Biochemist: The target is a DUF5615 family PIN-like protein from an unclassified Telluribacter.

Target sequence: MLLKDYPFIADENIPPLVVSFLRSIGTDVFDIKEEGMASTSDASIIELAIDKARVILTQDSDFGTLFFKKNIRPIGIIYIRPGHVRSTDLIKLLTILLEKELDVKVPFIIVAELMPDKVKVRVREM

Starting minibinder: MFELGQEYIFRLPGSDRAYRVKLVDHRRLPDGSEEFELEEVDYDKAINILFVVLRADIRELEPAQ

Structure prediction before any mutation:
Amino acid sequence: MLLKDYPFIADENIPPLVVSFLRSIGTDVFDIKEEGMASTSDASIIELAIDKARVILTQDSDFGTLFFKKNIRPIGIIYIRPGHVRSTDLIKLLTILLEKELDVKVPFIIVAELMPDKVKVRVREM
Amino acid sequence: MFELGQEYIFRLPGSDRAYRVKLVDHRRLPDGSEEFELEEVDYDKAINILFVVLRADIRELEPAQ
Repeated sequence: MLLKDYPFIADENIPPLVVSFLRSIGTDVFDIKEEGMASTSDASIIELAIDKARVILTQDSDFGTLFFKKNIRPIGIIYIRPGHVRSTDLIKLLTILLEKELDVKVPFIIVAELMPDKVKVRVREM
Repeated sequence: MFELGQEYIFRLPGSDRAYRVKLVDHRRLPDGSEEFELEEVDYDKAINILFVVLRADIRELEPAQ
């Protein structure tokens, strides 16, 4: 299944403008901020993502660590580095990433970083 | 044998989607595994993907022509 066709769950650190952008291109996004859940722990977000069968979209490196430790895994995680990337740069990165017809084996971790002249993508499979 | 600067056809594990890539770097990690940097060659885009993959996870990396 192409990466762009998965439903997402957006961590609290994903700006509202980025969520709006993803929805504007047809991506199904569950935003934890809109549900009054902004203080939800990383472990609880993983459990919620599994329950809802959604790929986690985050800027927080701790999700990768929890993913490997728990042996109970969501479909996947898209982790964007470095943390606190500006909304416009996040949108640019996600546009590039989702337009590439990435068809990754589940469960997966994608680590993505916007560089001046490329998008650096690390894919890990489980 | 894979050579720096050469172009290959690369597929992610479990995917039929092929990318034309150039092997631009590789490195040995502290645990002894090897990591490849494969830069996408896409003449139609201003910004391409740099794939960073473990050599052990590469199932298909074929010379391009």

Structural biologist: Every structure and outcome here is a computed prediction, with no binding measurements behind it.

Biochemist: The first mutant is F51M+L54M, in the binder's fourth strand, where F51 rests against target L102 and L54 against target R124. Is predicted affinity enhanced over the starting design?

Structural biologist: No, it is greatly diminished, and no reliable complex emerges. Flexible methionines may fit these surfaces poorly, though I cannot separate their effects. The starting sequence remains the working design.

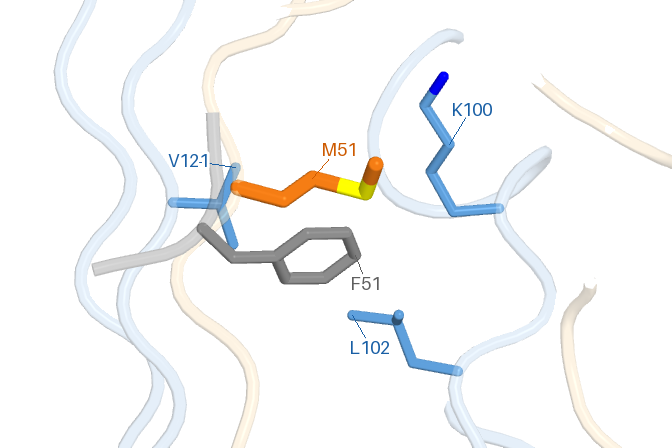
F51M near target K100, L102 and V121, with the old side chain gray, the new one orange and target residues blue. Only one of the repeated predictions is pictured each time, with dashes for its possible hydrogen bonds; only those that persist from model to model count as bonds in the text.

Biochemist: In D25E+I47P, second-strand D25 has no lasting target contact, while loop residue I47 touches target I96, D117 and K118. Is this mutant predicted to bind less well?

Structural biologist: No, better, and it becomes the working design. P47 keeps the contact with target I96, and its backbone hydrogen-bonds to target K100, while E25 stays unengaged. Proline may steady the loop, but neither substitution is tested alone.

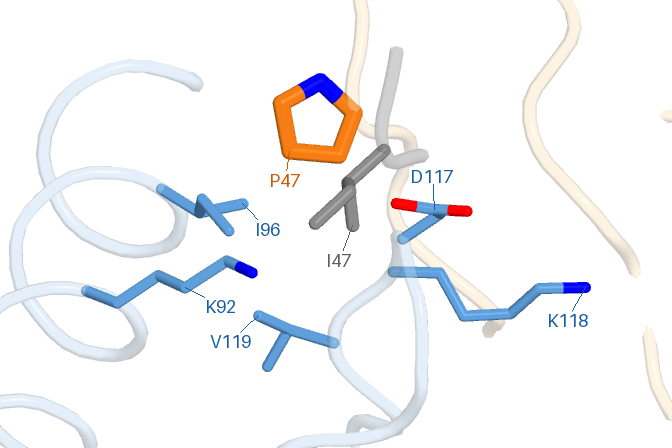
I47P beside target I96, D117 and K118.

Biochemist: A46L changes the neighboring loop residue, which has no steady partner on the target. Should it outperform the working design at binding?

Structural biologist: No, they are predicted to perform alike. Leucine finds no steady partner either, which may be why, and A46 stays.

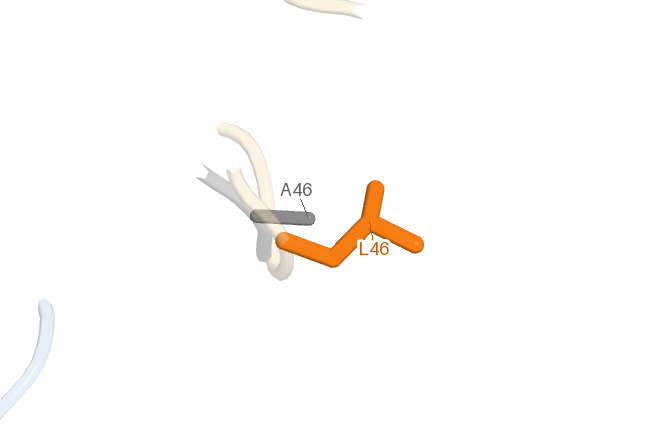
A46L, with no target residue near enough to draw.

Biochemist: P13R replaces a loop proline that grazes target K105. Does it enhance modelled affinity?

Structural biologist: Yes, and it is carried forward. R13 lies against target E125 and hydrogen-bonds to its backbone, despite the positive target K105 nearby. Binder G14 and V52 gain backbone hydrogen bonds to target E125 and V123, respectively, and L54 settles against target R124, although E37 loses a salt bridge to target K120. Replacing proline plausibly lets the loop fit the target's C-terminal end.

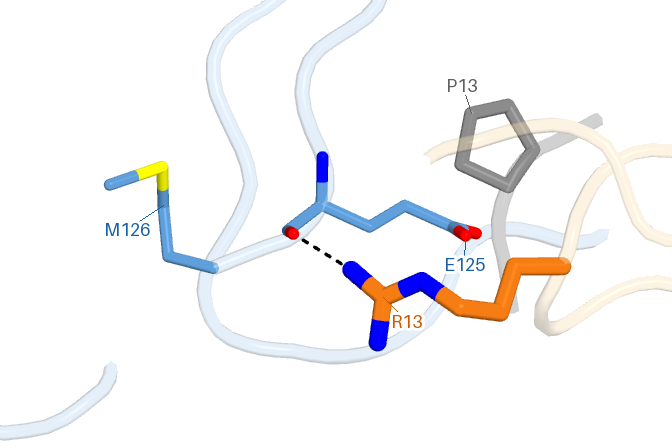
P13R beside target E125 and M126.

Biochemist: Take S15D+I49P. Loop residue S15 touches target D103 and hydrogen-bonds to its backbone, and fourth-strand I49 sits against target K100 and V121. Is binding expected to be weaker?

Structural biologist: Yes, far weaker, with no dependable placement of the binder, so both are dropped. Aspartate could repel target D103, and proline, lacking an amide hydrogen, could distort the strand. Either might be enough.

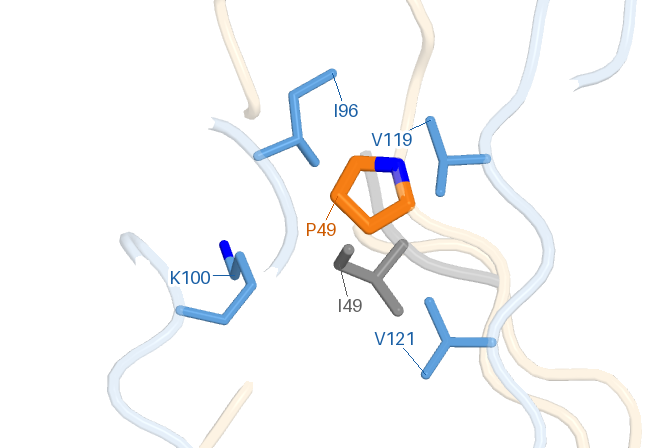
I49P among target I96, K100, V119 and V121.

Biochemist: R17K alters a loop arginine that forms a salt bridge with target E101. Does it outperform the working design in predicted binding?

Structural biologist: No, they perform alike, and R17 stays. Lysine trades the bridge for contact with target D103, suggesting that this charge pair is replaceable.

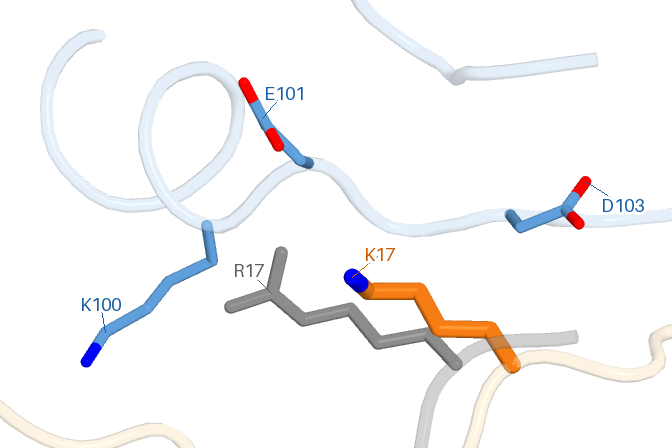
R17K near target K100, E101 and D103.

Biochemist: In Y19H+E40K, second-strand Y19 leans on target L102, while third-strand E40 lies against target K100 and pairs with its charge. Is computed affinity enhanced?

Structural biologist: No, it is comparable, and neither is kept. H19 only brushes target E101 and L102, and K40 hardly reaches target K100. Binder R17 gains packing and a hydrogen bond to the backbone of target E101, which may offset the losses.

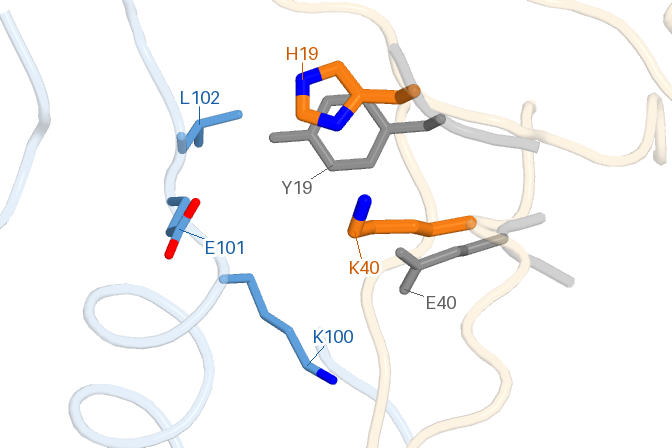
Y19H+E40K beside target K100, E101 and L102.

Biochemist: R13M+E35G changes the loop arginine that contacts target E125 and a third-strand glutamate bridged to target R122. Is it predicted to bind less well?

Structural biologist: Yes, less well, so the working design stands. M13 merely skims target E125, and G35 holds no contact. Losing the hydrogen bond or the salt bridge could explain it, and glycine may also loosen the strand.

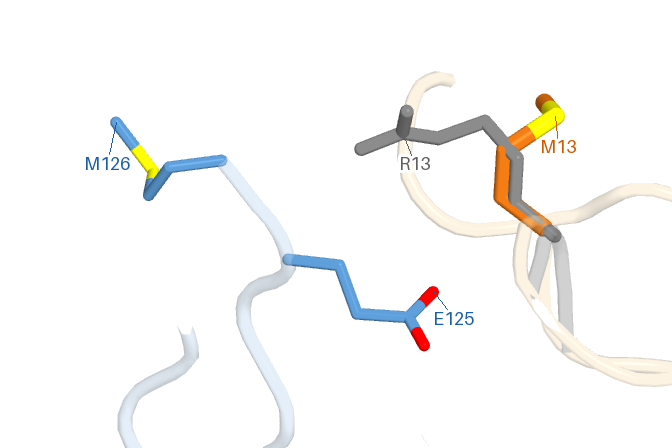
R13M near target E125 and M126.

Biochemist: I49K replaces the strand isoleucine nestled against target K100 and V121. Should it outperform the working design?

Structural biologist: No, it badly underperforms in predicted binding, gives no convincing complex and is discarded. Lysine would put a positive charge in a nonpolar spot beside target K100. Both this and the I49P-containing mutant are consistent with a need for a hydrophobic residue that suits a strand.

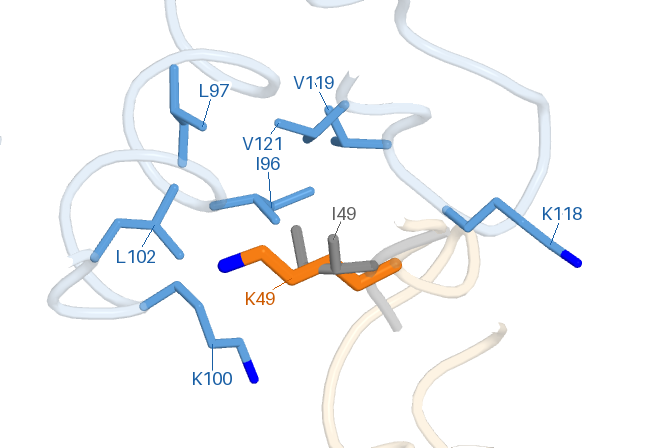
I49K laid onto the earlier design's pose, among target I96, L97, K100, L102 and V121.

Biochemist: What about D57G? This loop aspartate forms a salt bridge with target R124 and hydrogen-bonds to the backbone of target E125, close to that residue's negative charge. Is predicted affinity enhanced?

Structural biologist: No, it is comparable, and D57 stays. Glycine gives up those contacts, and binder G14 loses its bond to target E125. However, E35 picks up a bridge to target R124, which, along with reduced repulsion, may compensate.

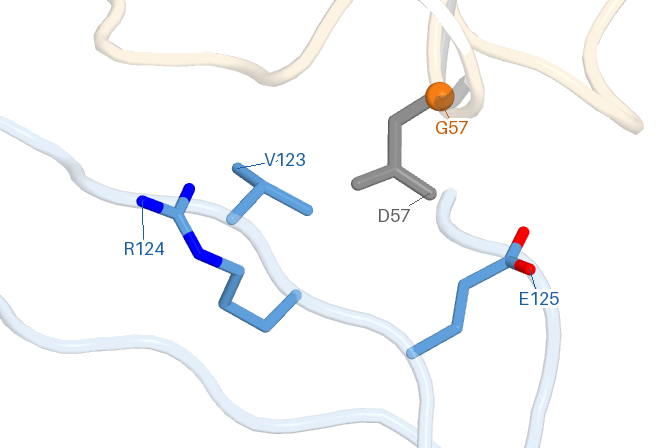
D57G beside target V123, R124 and E125.

Biochemist: A46L+A56E changes two loop alanines. A46 now just reaches target K100, while A56 has no stable contact. Is this mutant expected to bind less well?

Structural biologist: No, better, and both join the working design. L46 nestles against target E99 and K100, and E56 forms a salt bridge with target R124. Binder E39 gains packing against target K118, while R17 loses its bridge to target E101. Both new side chains could help. A46L alone makes little difference in the earlier background, but E56 is never isolated, so the credit is uncertain.

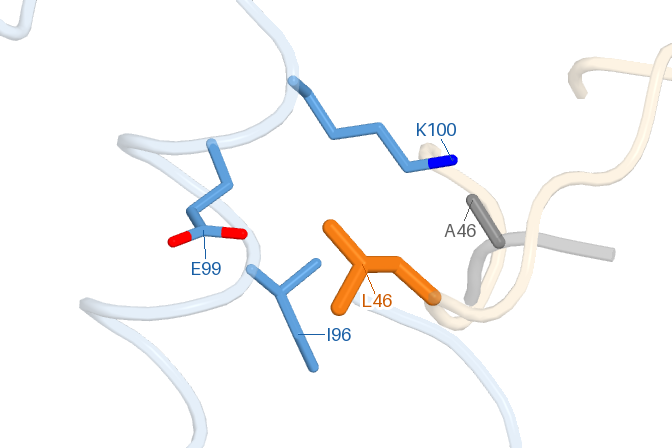
A46L near target I96, E99 and K100.

Biochemist: In E37D+I49L, third-strand E37 currently has no steady partner, and I49 contacts target K100 and V121. Does it outperform the working design in modelled binding?

Structural biologist: No, they perform alike, so neither is adopted. D37 stays unengaged, while L49 keeps both contacts and adds target V119. Binder D44 gains a bridge to target K100 as E40 loses its packing there. Leucine apparently preserves the hydrophobic fit.

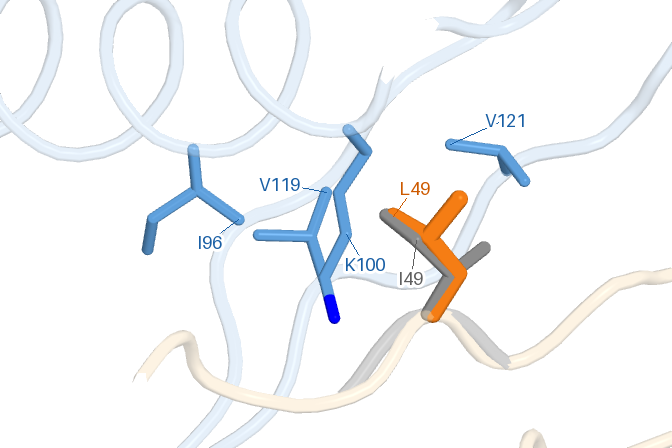
I49L among target I96, K100, V119 and V121.

Biochemist: E39K reverses the charge of a third-strand residue that lies along target K118 and forms a salt bridge with it. Is computed affinity enhanced?

Structural biologist: No, it is diminished, and E39 stays. K39 makes no lasting contact, and although R17 regains its bridge to target E101, that does not make up the loss. Target K118 probably favors an acidic partner here.

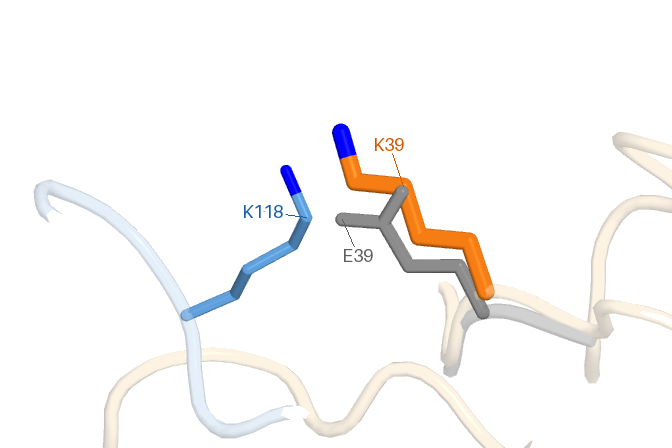
E39K beside target K118.

Biochemist: E35M+L46A changes the glutamate paired with target R122 and the leucine against target E99 and K100. Is it predicted to bind less well?

Structural biologist: Yes, far less well, and it is set aside. Neither new residue holds a contact. E39 also loses its packing on target K118, and D57 its hydrogen bond to target E125. Removing a charge pair and a packing contact together may loosen the interface broadly.

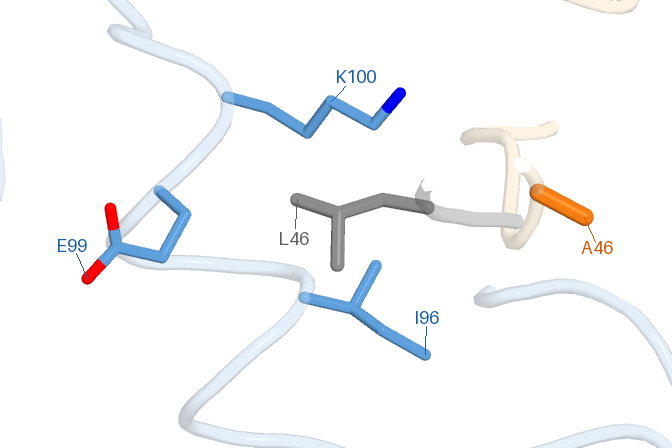
L46A near target I96, E99 and K100.

Biochemist: E35V changes only that partner of target R122. Should it outperform the working design?

Structural biologist: No, it underperforms in predicted binding, so E35 stays. Valine suits strands but finds no target contact, pointing to the lost salt bridge. The larger drop with E35M+L46A hints that L46 matters too, although methionine and valine need not behave alike.

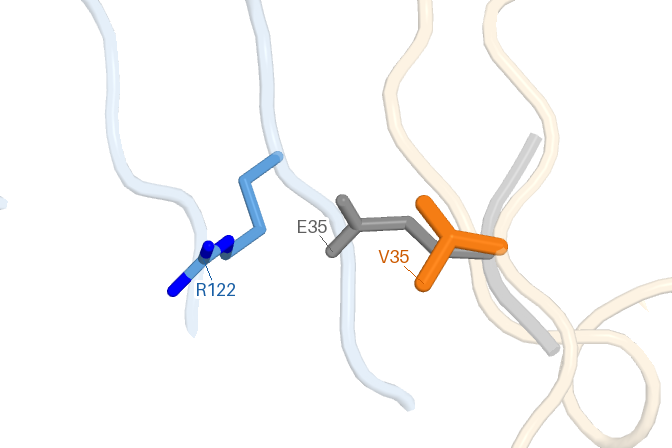
E35V beside target R122.

Biochemist: V52I enlarges a fourth-strand residue that touches target K120 and R122 and shares backbone hydrogen bonds with target V121 and V123. Is modelled affinity enhanced?

Structural biologist: No, it is comparable, and V52 is retained. Isoleucine makes the same contacts. Both side chains are beta-branched and suit strand pairing, so the extra carbon seems to add little.

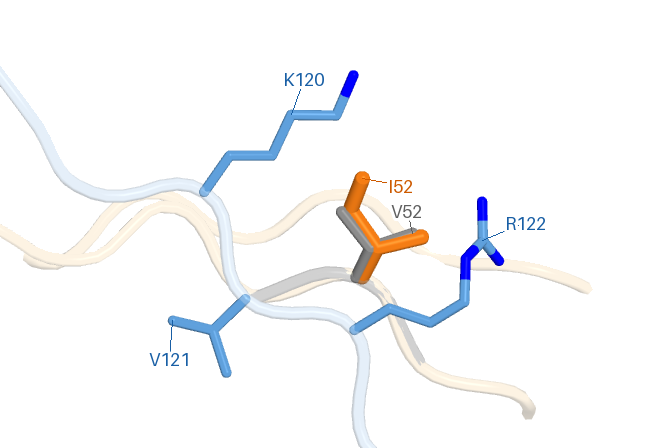
V52I alongside target K120, V121 and R122.

Biochemist: E40Q+F51Q replaces the glutamate paired with target K100 and the ring resting on target L102. Is binding expected to be weaker?

Structural biologist: Yes, weaker, and neither is kept. Q40 only grazes target K100 and L102, and Q51 skims target L102, V121 and V123. Contacts shift elsewhere too: R17 and D42 gain bridges to target E101 and K100, while D57 loses its bond to target E125. Since Y19H+E40K is tolerated and the F51M pair is not, I suspect the lost ring, though no mutant isolates it.

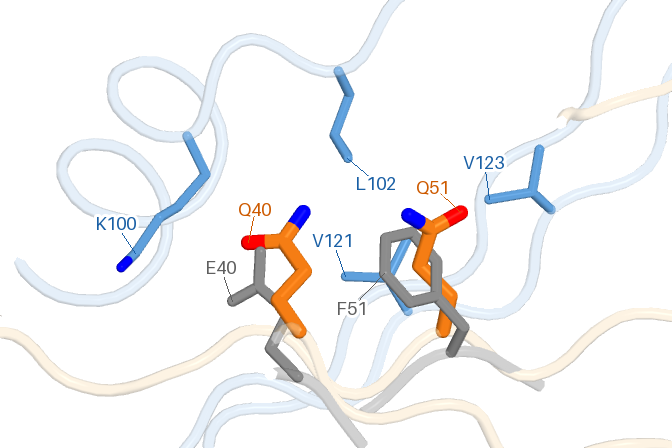
E40Q+F51Q near target K100, L102, V121 and V123.

Biochemist: D57H replaces the loop aspartate that touches and bridges to target R124 and bonds to the backbone of target E125. Does it outperform the working design in predicted binding?

Structural biologist: No, it underperforms and is dropped. Histidine loses the bridge, yet contacts target R124 and E125 and hydrogen-bonds to the backbones of target V123 and E125. Binder R13 and G14 lose their hydrogen bonds to target E125, though R13 gains a salt bridge there. Glycine is tolerated in an earlier background without the aspartate's bridge, so histidine's bulk may be disturbing the neighboring loop.

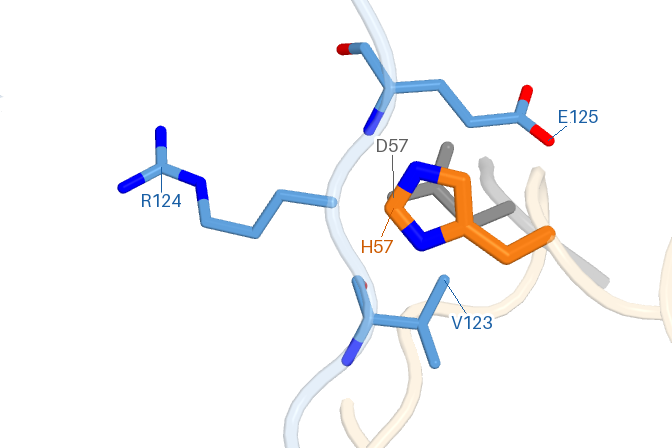
D57H beside target V123, R124 and E125.

Biochemist: Which design comes out best overall?

Structural biologist: The one carrying P13R+D25E+A46L+I47P+A56E. It is predicted to bind far better than the start, with a confidently modelled interface.

Final sequence: MFELGQEYIFRLRGSDRAYRVKLVEHRRLPDGSEEFELEEVDYDKLPNILFVVLREDIRELEPAQ

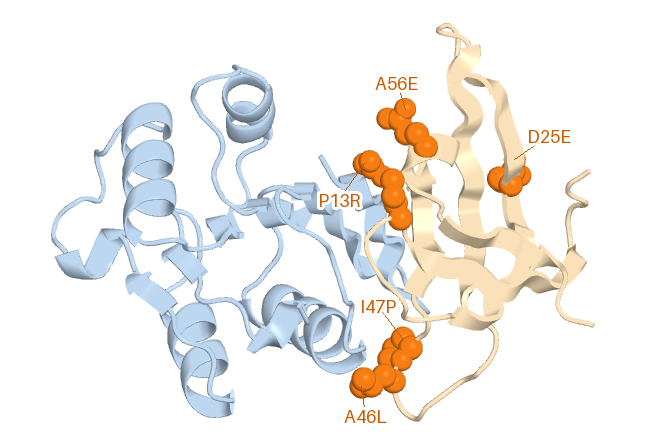
The whole final complex, with the target pale blue, the binder pale orange and side chains that differ from the start as orange spheres.

Biochemist: What does this target want from a binder?

Structural biologist: The predictions favor strand pairing, with the backbones of binder N48, L50 and V52 bonded to target V119, V121 and V123. Nonpolar side chains line that stretch: isoleucine or leucine at 49, valine or isoleucine at 52, and probably phenylalanine at 51 against target L102.

Around it, they favor acidic residues facing the target's basic ones, most clearly E39 for target K118 and E35 for target R122, and possibly E56 for target R124. In the loops, they favor R13 against target E125, and, on evidence from paired substitutions, L46 and P47 against the target helix bearing I96, E99 and K100.

Not every salt bridge appears necessary, since those from binder positions 17, 40 and 57 can be lost in some mutants at little predicted cost. The predictions argue against lysine and probably proline at 49, a positive charge at 39, histidine at 57, removing the acid at 35 and, less certainly, giving up the ring at 51.